The binder covers a patch of a Rhizobium DUF192 domain-containing protein that is built around an exposed strand edge. Beside the strand lie a cluster of hydrophobic side chains and part of a helix, with loops carrying charged and aromatic residues around the rim. All structures and binding effects described here come from computation, and none has been measured.

The target sequence is: MLRMFGYVTADDTVHFPTASLVVTQREVHTTFSVEVATSAEQIARGLMFRESMDDRSGMLFVLAKPQKVSMWMKNTPLALDMIFADVDGNVKFIQRDTQPYSEELISYGDDIQYVLELNAGTASKLKISKEARISSLGLVPPR

The starting design, a minibinder of 76 residues, is: MKLTREEIKKKIEENFASFSKEELKELIDEAAKAGIEHVLEIREEFRDFEEDGPMFSLTDEDVDALADGLLEVQNQ

Modelled complex:
């Protein structure tokens, strides 16, 4: 019994629901399985302390309304690509290859509704640019 | 030289993406000197971000409050 749950329960303080997310770039559609951060507790944790993440996994930060956003890499061992999107899911800004553990701000001043974090290099490999759009049923309103 | 409220708001909006952590902290702390309750809440949110991260954000209403605080401080 202890061995069955002892290791699984070590990180139960913050739960992230998952969702399917599609990035569309020039008629190419790529699907990710993302953990979703919407509550203050979830957003305050993000991907901190994560040491690995699958190639088609990520985290989607969802804000209650459009805002100006600053991110950093404090306590974050993963190198990331950060994709900032507006209320319609249109990509406005991409910060590629973030420096693990950096406390330098990564900011965008236009009104942002979503931040998508993927493993570093993903945006380059998939040619994700400011022409891309993100979508997910139940998270980003259907257009 | 004194700025209007609209000029202060515009400077915050136009420069948000380029603020360092220290610059953003200084802007919030300066605005908080006016004692506006909304700005004091923003300052606490920023302090929480400094401790735990990974995201800090400002709504349009937050920017308005910061501009009000900075305007009031400027006029003292």
């Amino acid at each position: 019994m202890l061995r069955m749950f002892g290791y699984v329960t070590a990180d139960d303080t913050v739960h992230f629901p998952t969702a399917s997310l599609v990035v569309t770039q020039r008629e190419v559609h790529t699907t990710f399985s993302v953990e979703v951060a919407t509550s203050a507790e979830q957003i305050a944790r993000g991907l901190m302390f994560r040491e690995s993440m699958d190639d088609r996994s990520g985290m989607l930060f969802v804000l209650a309304k459009p805002q100006k956003v600053s991110m950093w890499m404090k306590n974050t061992p993963l190198a990331l690509d950060m994709i900032f999107a507006d209320v319609d899911g249109n990509v406005k800004f991409i910060q590629r290859d973030t420096q693990p553990y950096s406390e330098e701000l990564i900011s965008y001043g236009d009104d942002i509704q979503y931040v998508l974090e993927l493993n570093a290099g993903t945006a380059s490999k998939l040619k994700i640019s400011k022409e891309a759009r993100i979508s997910s049923l139940g998270l980003v309103p259907p257009r | 030289m004194k700025l209007t409220r609209e000029e202060i708001k515009k400077k915050i909006e136009e420069n948000f993406a380029s603020f360092s952590k220290e610059e953003l902290k200084e802007l919030i702390d300066e605005a908080a000197k006016a004692g506006i309750e909304h700005v004091l809440e923003i300052r606490e949110e920023f302090r929480d971000f400094e401790e735990d991260g990974p995201m800090f954000s400002l709504t349009d209403e937050d920017v308005d409050a910061l501009a009000d605080g900075l305007l009031e401080v400027q006029n003292q």

In the starting model, the binder's short strand, Met55 to Leu58, and the preceding Pro54 pair with the backbone of target Lys68, Ser70 and Trp72. Binder helices rest on neighbouring target residues, including Leu105 and Tyr108. Each candidate makes one edit to the baseline, the best design so far.

The first candidate, S20F, is predicted to destabilize the complex greatly and is dropped. Binder Ser20 sits in a loop and only grazes target Leu105, as does the phenylalanine. The contacts do not explain the loss, though the loop may have trouble accommodating a large ring.

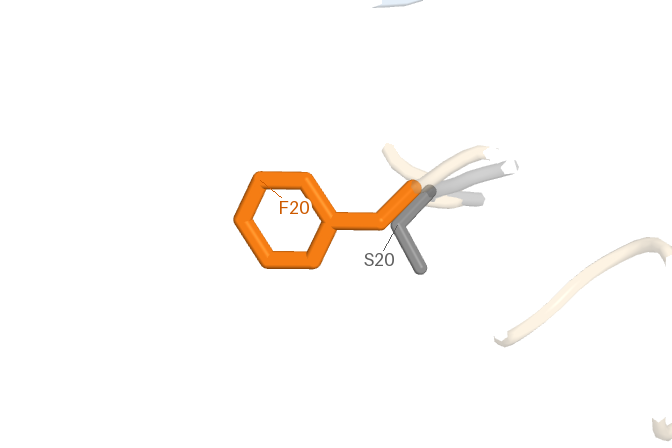
S20F, with the old side chain in gray and the new in orange; target residues, blue in these close-ups, are too distant to appear here. Throughout, dashed lines are the polar contacts of just the one model drawn; the text counts only contacts that most of the models share.

E45G is predicted to stabilize the complex, and it becomes the baseline. This position in the binder's third helix makes no lasting contact with the target as either glutamate or glycine. Glycine usually costs a helix some stability, and nothing at the interface accounts for the gain.

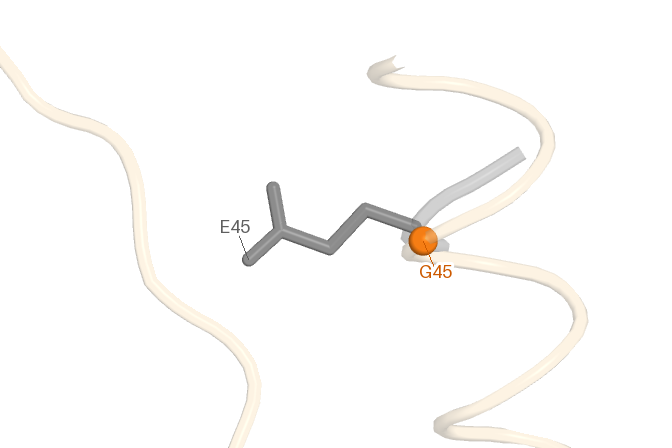
E45G, with no target residue near enough to be drawn.

With E13D, predicted stability is essentially unchanged, so Glu13 stays. From the binder's first helix, the glutamate lies against target Lys68. The shorter aspartate keeps that contact and adds a salt bridge to the lysine, but the extra interaction brings no clear advantage.

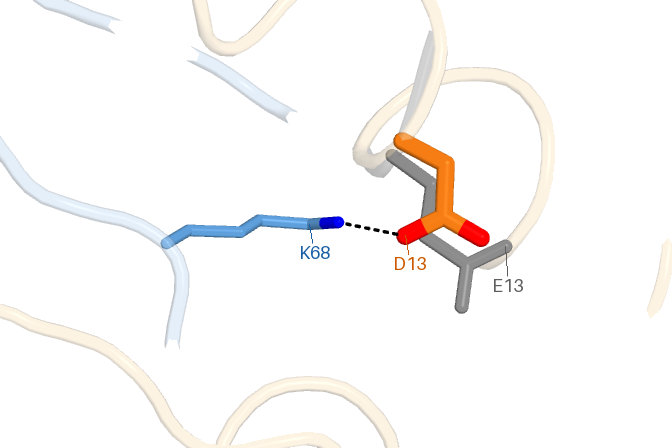
E13D beside target Lys68.

D52N is predicted to stabilize the complex and joins E45G in the baseline. Both aspartate and asparagine at this binder loop position just brush target Ala44 and Met48. Removing a charge near these nonpolar groups may lower the cost of shedding water, although the contacts themselves show no difference.

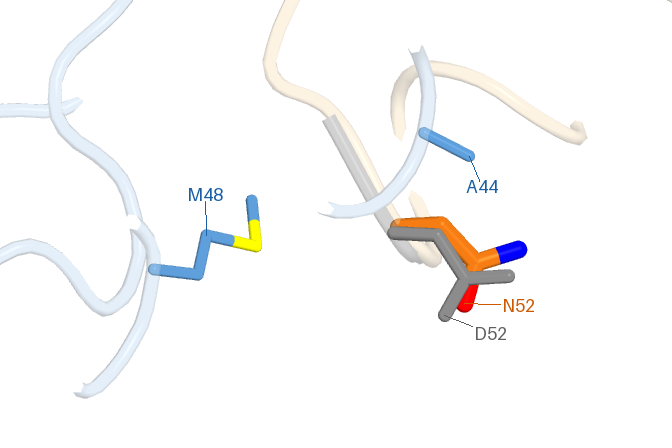
D52N with target Ala44 and Met48.

The S57D candidate is predicted to destabilize the complex severely. Ser57, on the binder strand, hydrogen-bonds to target Gln67 and fits against both Gln67 and Val69. Aspartate still touches Gln67 but gives up the hydrogen bond and the valine contact. A carboxylate probably suits this partly nonpolar site less well than a small hydroxyl, and the serine is kept.

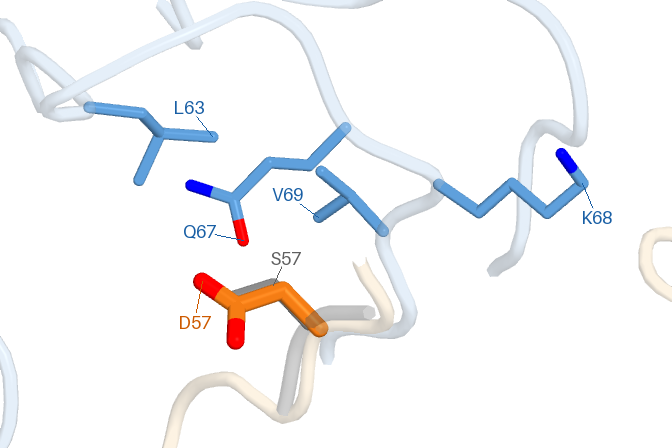
S57D among target Leu63, Gln67, Lys68 and Val69.

For F49Y, the prediction is a large destabilization, and the baseline stands. Phe49, in the binder's third helix, rests on target Trp72 and Leu105. Tyrosine keeps both partners, and binder Lys21 even gains a salt bridge to target Glu103. The contacts therefore offer no clear cause; one possibility is that the added hydroxyl is poorly satisfied in this hydrophobic setting.

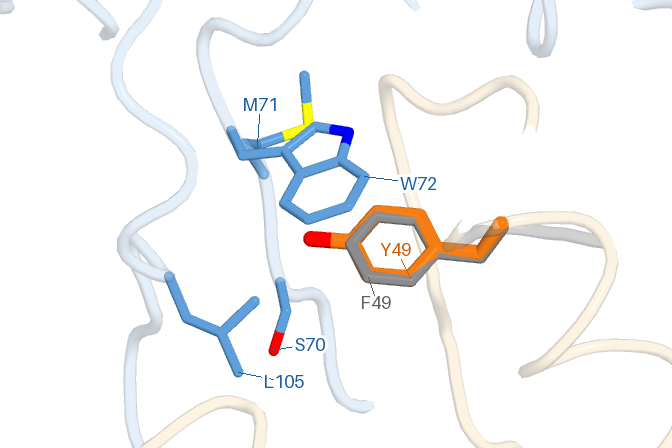
F49Y with target Ser70, Met71, Trp72 and Leu105.

M55A is predicted to destabilize the complex strongly and is discarded. Met55 reaches from the binder strand into a pocket formed by target Ile43, Phe61, Leu63, Val69, Met71 and Val115. Alanine reaches only Met71, presumably leaving most of that hydrophobic space empty.

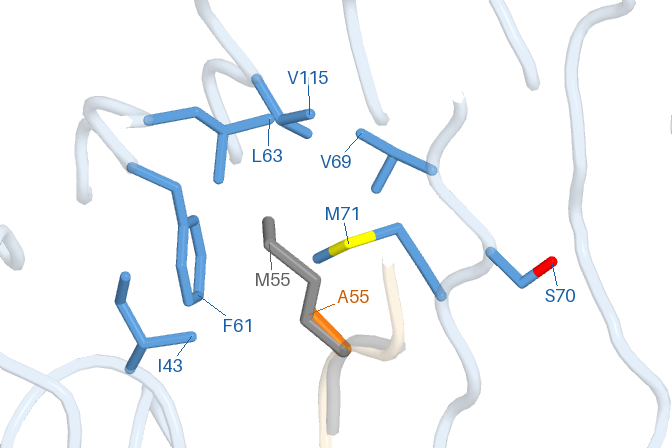
M55A amid target Ile43, Phe61, Leu63, Val69, Met71 and Val115.

F56A brings a steep predicted destabilization and is not kept. Binder Phe56 pairs with target Ser70 through a backbone hydrogen bond, which alanine could in principle also make. Yet the variant cannot be placed reliably on the target, so its contacts are unknown. The ring may help hold the binder strand in a shape suitable for pairing.

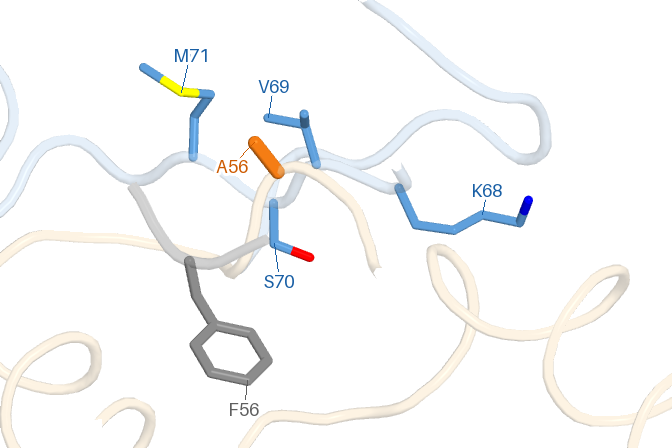
F56A laid onto the baseline's pose, with target Lys68, Val69, Ser70 and Met71.

F49K is predicted to destabilize the complex heavily, so Phe49 remains. The lysine keeps contact with target Trp72 but loses Leu105, and its surroundings rearrange. Binder Lys21 leaves Trp72 and forms a salt bridge with target Glu103, binder Gly53 and Phe56 pick up contacts with Trp72, and binder Pro54 loses target Arg45 and Phe61. Taken with the tyrosine result, this suggests that position 49 needs a wholly nonpolar side chain.

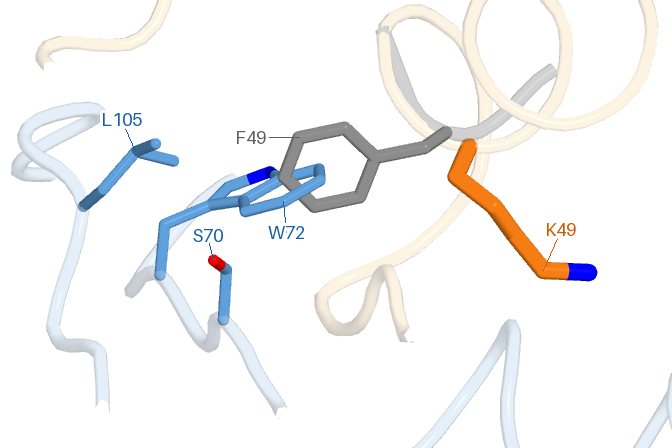
F49K with target Ser70, Trp72 and Leu105.

The E13R candidate is predicted to destabilize the complex and is set aside. Arginine still lies against target Lys68, but it puts a positive charge where both glutamate and aspartate offer a negative one. Binder Asp60 also comes close to target Asp111. Either pairing of like charges could contribute to the loss.

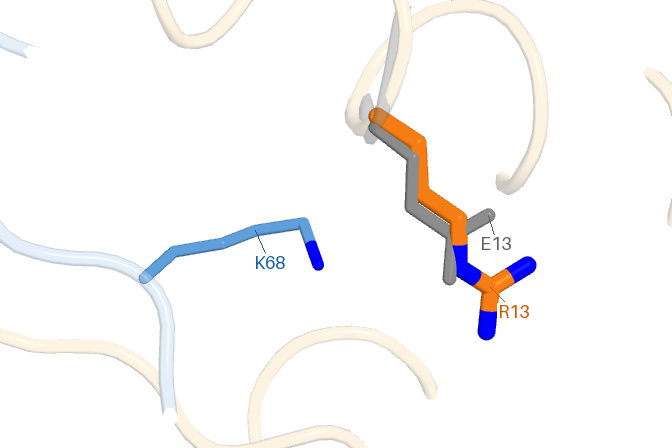
E13R next to target Lys68.

With F56L, the complex is predicted to be far less stable, and the phenylalanine is retained. Leucine preserves the backbone hydrogen bond to target Ser70, so the contacts leave the result unexplained. Since alanine and leucine both fare badly, the size or flat shape of the ring probably matters, perhaps for packing within the binder.

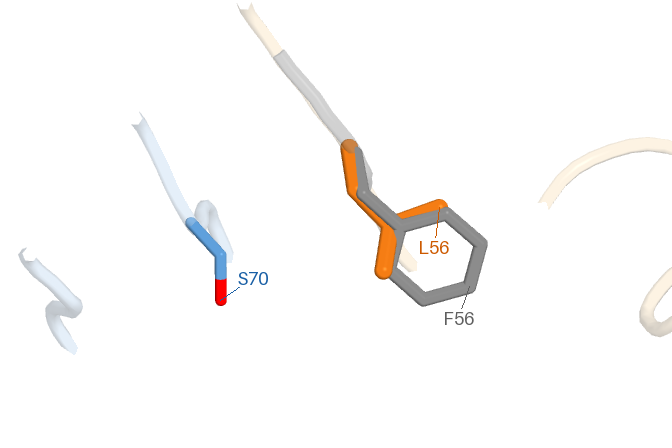
F56L beside target Ser70.

M55F is predicted to destabilize the complex sharply, leaving the baseline as it is. The ring touches target Ile43, Leu63, Val69 and Met71 but misses Phe61 and Val115, which methionine reaches. Neighbouring binder Pro54 also loses target Arg45 and Phe61. With alanine apparently too small and phenylalanine too rigid or broad, the pocket seems to prefer a long, flexible chain.

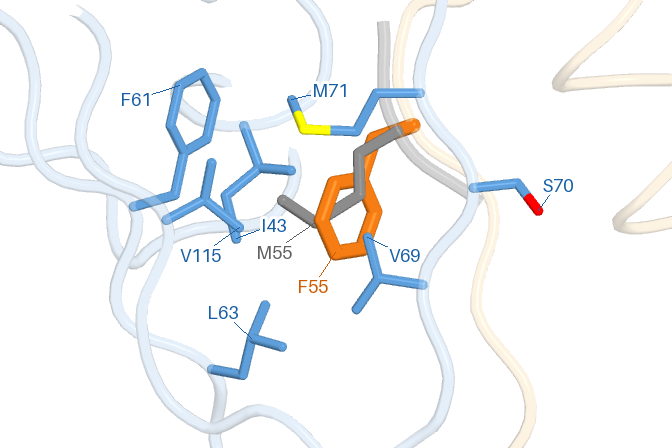
M55F amid target Ile43, Phe61, Leu63, Val69, Met71 and Val115.

A17T is predicted to destabilize the complex and is not carried forward. In the binder's first helix, alanine and threonine both sit against target Tyr108. Relative to the baseline, binder Phe16 gains contact with Tyr108 and binder Val63 with target Lys68, so lost contacts are no explanation. The branched threonine may simply suit the helix less well.

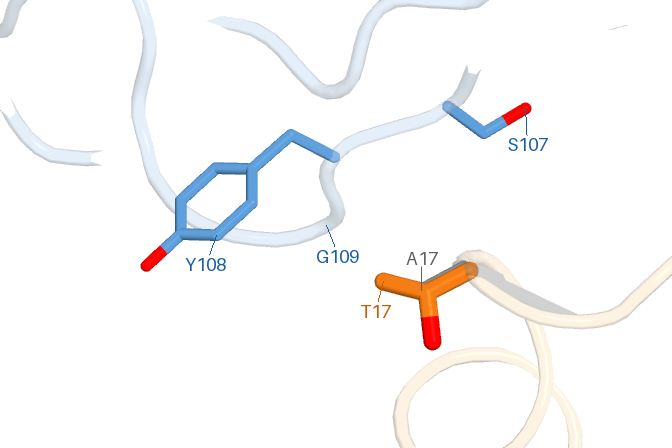
A17T with target Ser107, Tyr108 and Gly109.

K21R leaves predicted stability about where it is, and the baseline keeps its lysine. From the binder's second helix, either side chain lies across target Trp72 and Leu105. Arginine adds a salt bridge to target Glu103, while binder Glu50 gains contact with Trp72. As with E13D, a new ion pair yields no clear benefit, possibly because water competes well for surface charges.

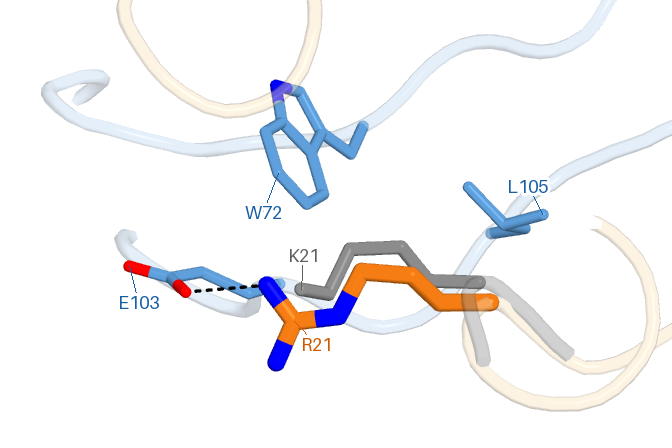
K21R with target Trp72, Glu103 and Leu105.

P54A is predicted to stabilize the complex and enters the baseline. In the loop just before the binder strand, proline nestles against target Ala44, Arg45, Met48 and Phe61 and makes a backbone hydrogen bond with Trp72. Alanine gives up the packing, keeps that bond and adds another to the backbone of Ala44. The backbone of binder Gly53 now bonds to Trp72 as well. Unlike proline, alanine has an amide hydrogen to donate and a less constrained backbone, which plausibly lets the loop form bonds worth more than the lost packing.

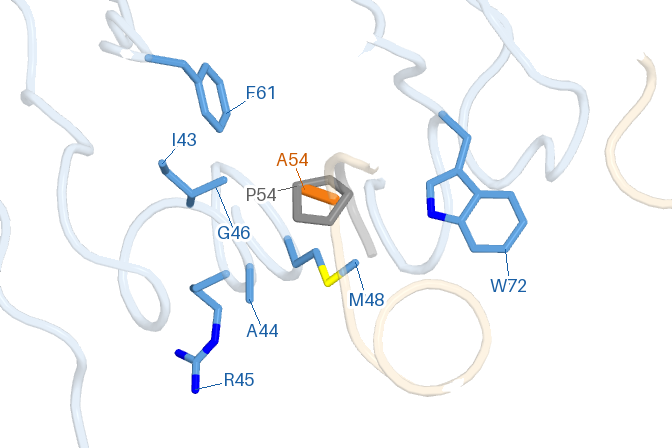
P54A with nearby target residues, including Ala44, Arg45, Met48, Phe61 and Trp72.

For S20N, a major destabilization is predicted, and serine stays. Binder Ser20 has only a glancing contact with target Leu105, yet the asparagine variant has no dependable placement on the target. Two quite different, larger replacements fare badly, which points tentatively to a role for serine in shaping the binder loop.

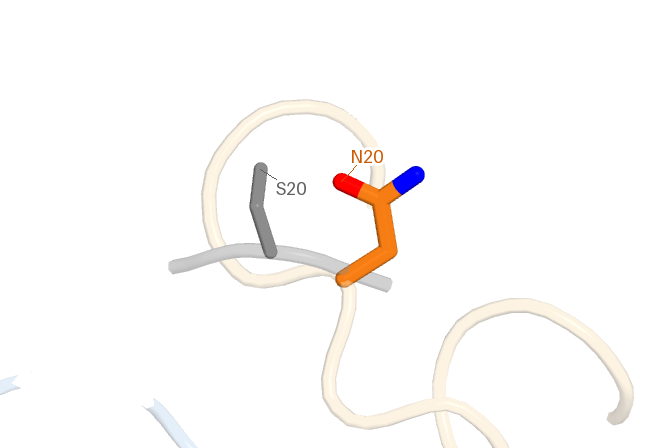
S20N laid onto the baseline's pose, with no target residue near enough to be drawn.

K21E is predicted to destabilize the complex greatly and is rejected. Glutamate loses the lysine's hold on target Trp72 and Leu105 and finds no consistent partner. The binder shifts, and its Met55 loses target Leu63. Given that arginine is tolerated, the likely problem is a shorter side chain bearing a negative charge near target Glu103.

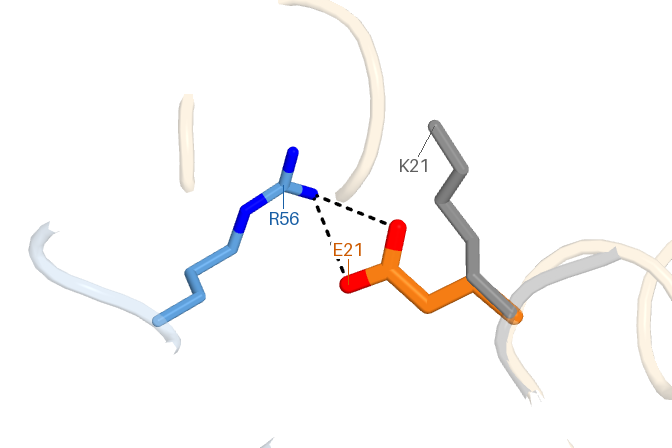
K21E, with the old binder laid onto the new pose and target Arg56 drawn.

The best design overall carries E45G, D52N and P54A. Its complex is predicted to be far more stable than the starting one, and its interface is modelled with confidence.

Its sequence is: MKLTREEIKKKIEENFASFSKEELKELIDEAAKAGIEHVLEIREGFRDFEENGAMFSLTDEDVDALADGLLEVQNQ

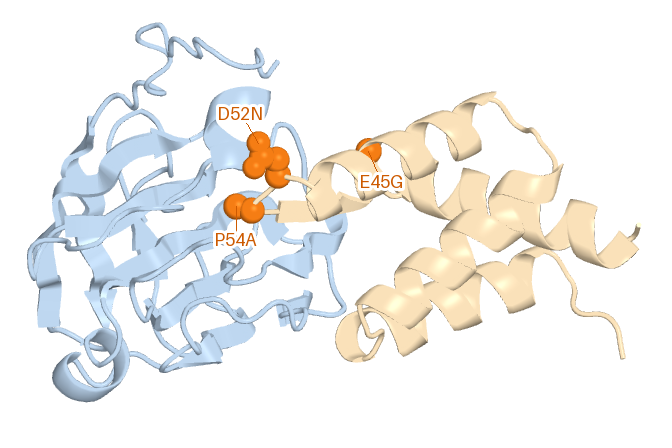
The whole final complex, with the target in pale blue, the binder in pale orange and the side chains that differ from the start as orange spheres.

For this target, the predictions favor a binder whose residues 54, 56 and 58 pair with the backbone of target Trp72, Ser70 and Lys68, with alanine rather than proline at 54 to extend the bonding to Ala44. Along the binder strand, they favor flexible Met55 in the hydrophobic pocket, aromatic Phe56, and small, neutral Ser57 beside target Gln67. Target Trp72 and Leu105 are best covered by nonpolar Phe49 and a long, positive side chain at binder position 21.

Elsewhere on the binder, the models prefer an acid at 13, alanine at 17, serine at 20, asparagine at 52 and, for unclear reasons, glycine at 45. They argue against shrinking or stiffening the pocket residue, removing the ring at 56, adding polarity at 49 or a negative charge at 57, enlarging 17 or 20, and reversing the charge at 13 or 21.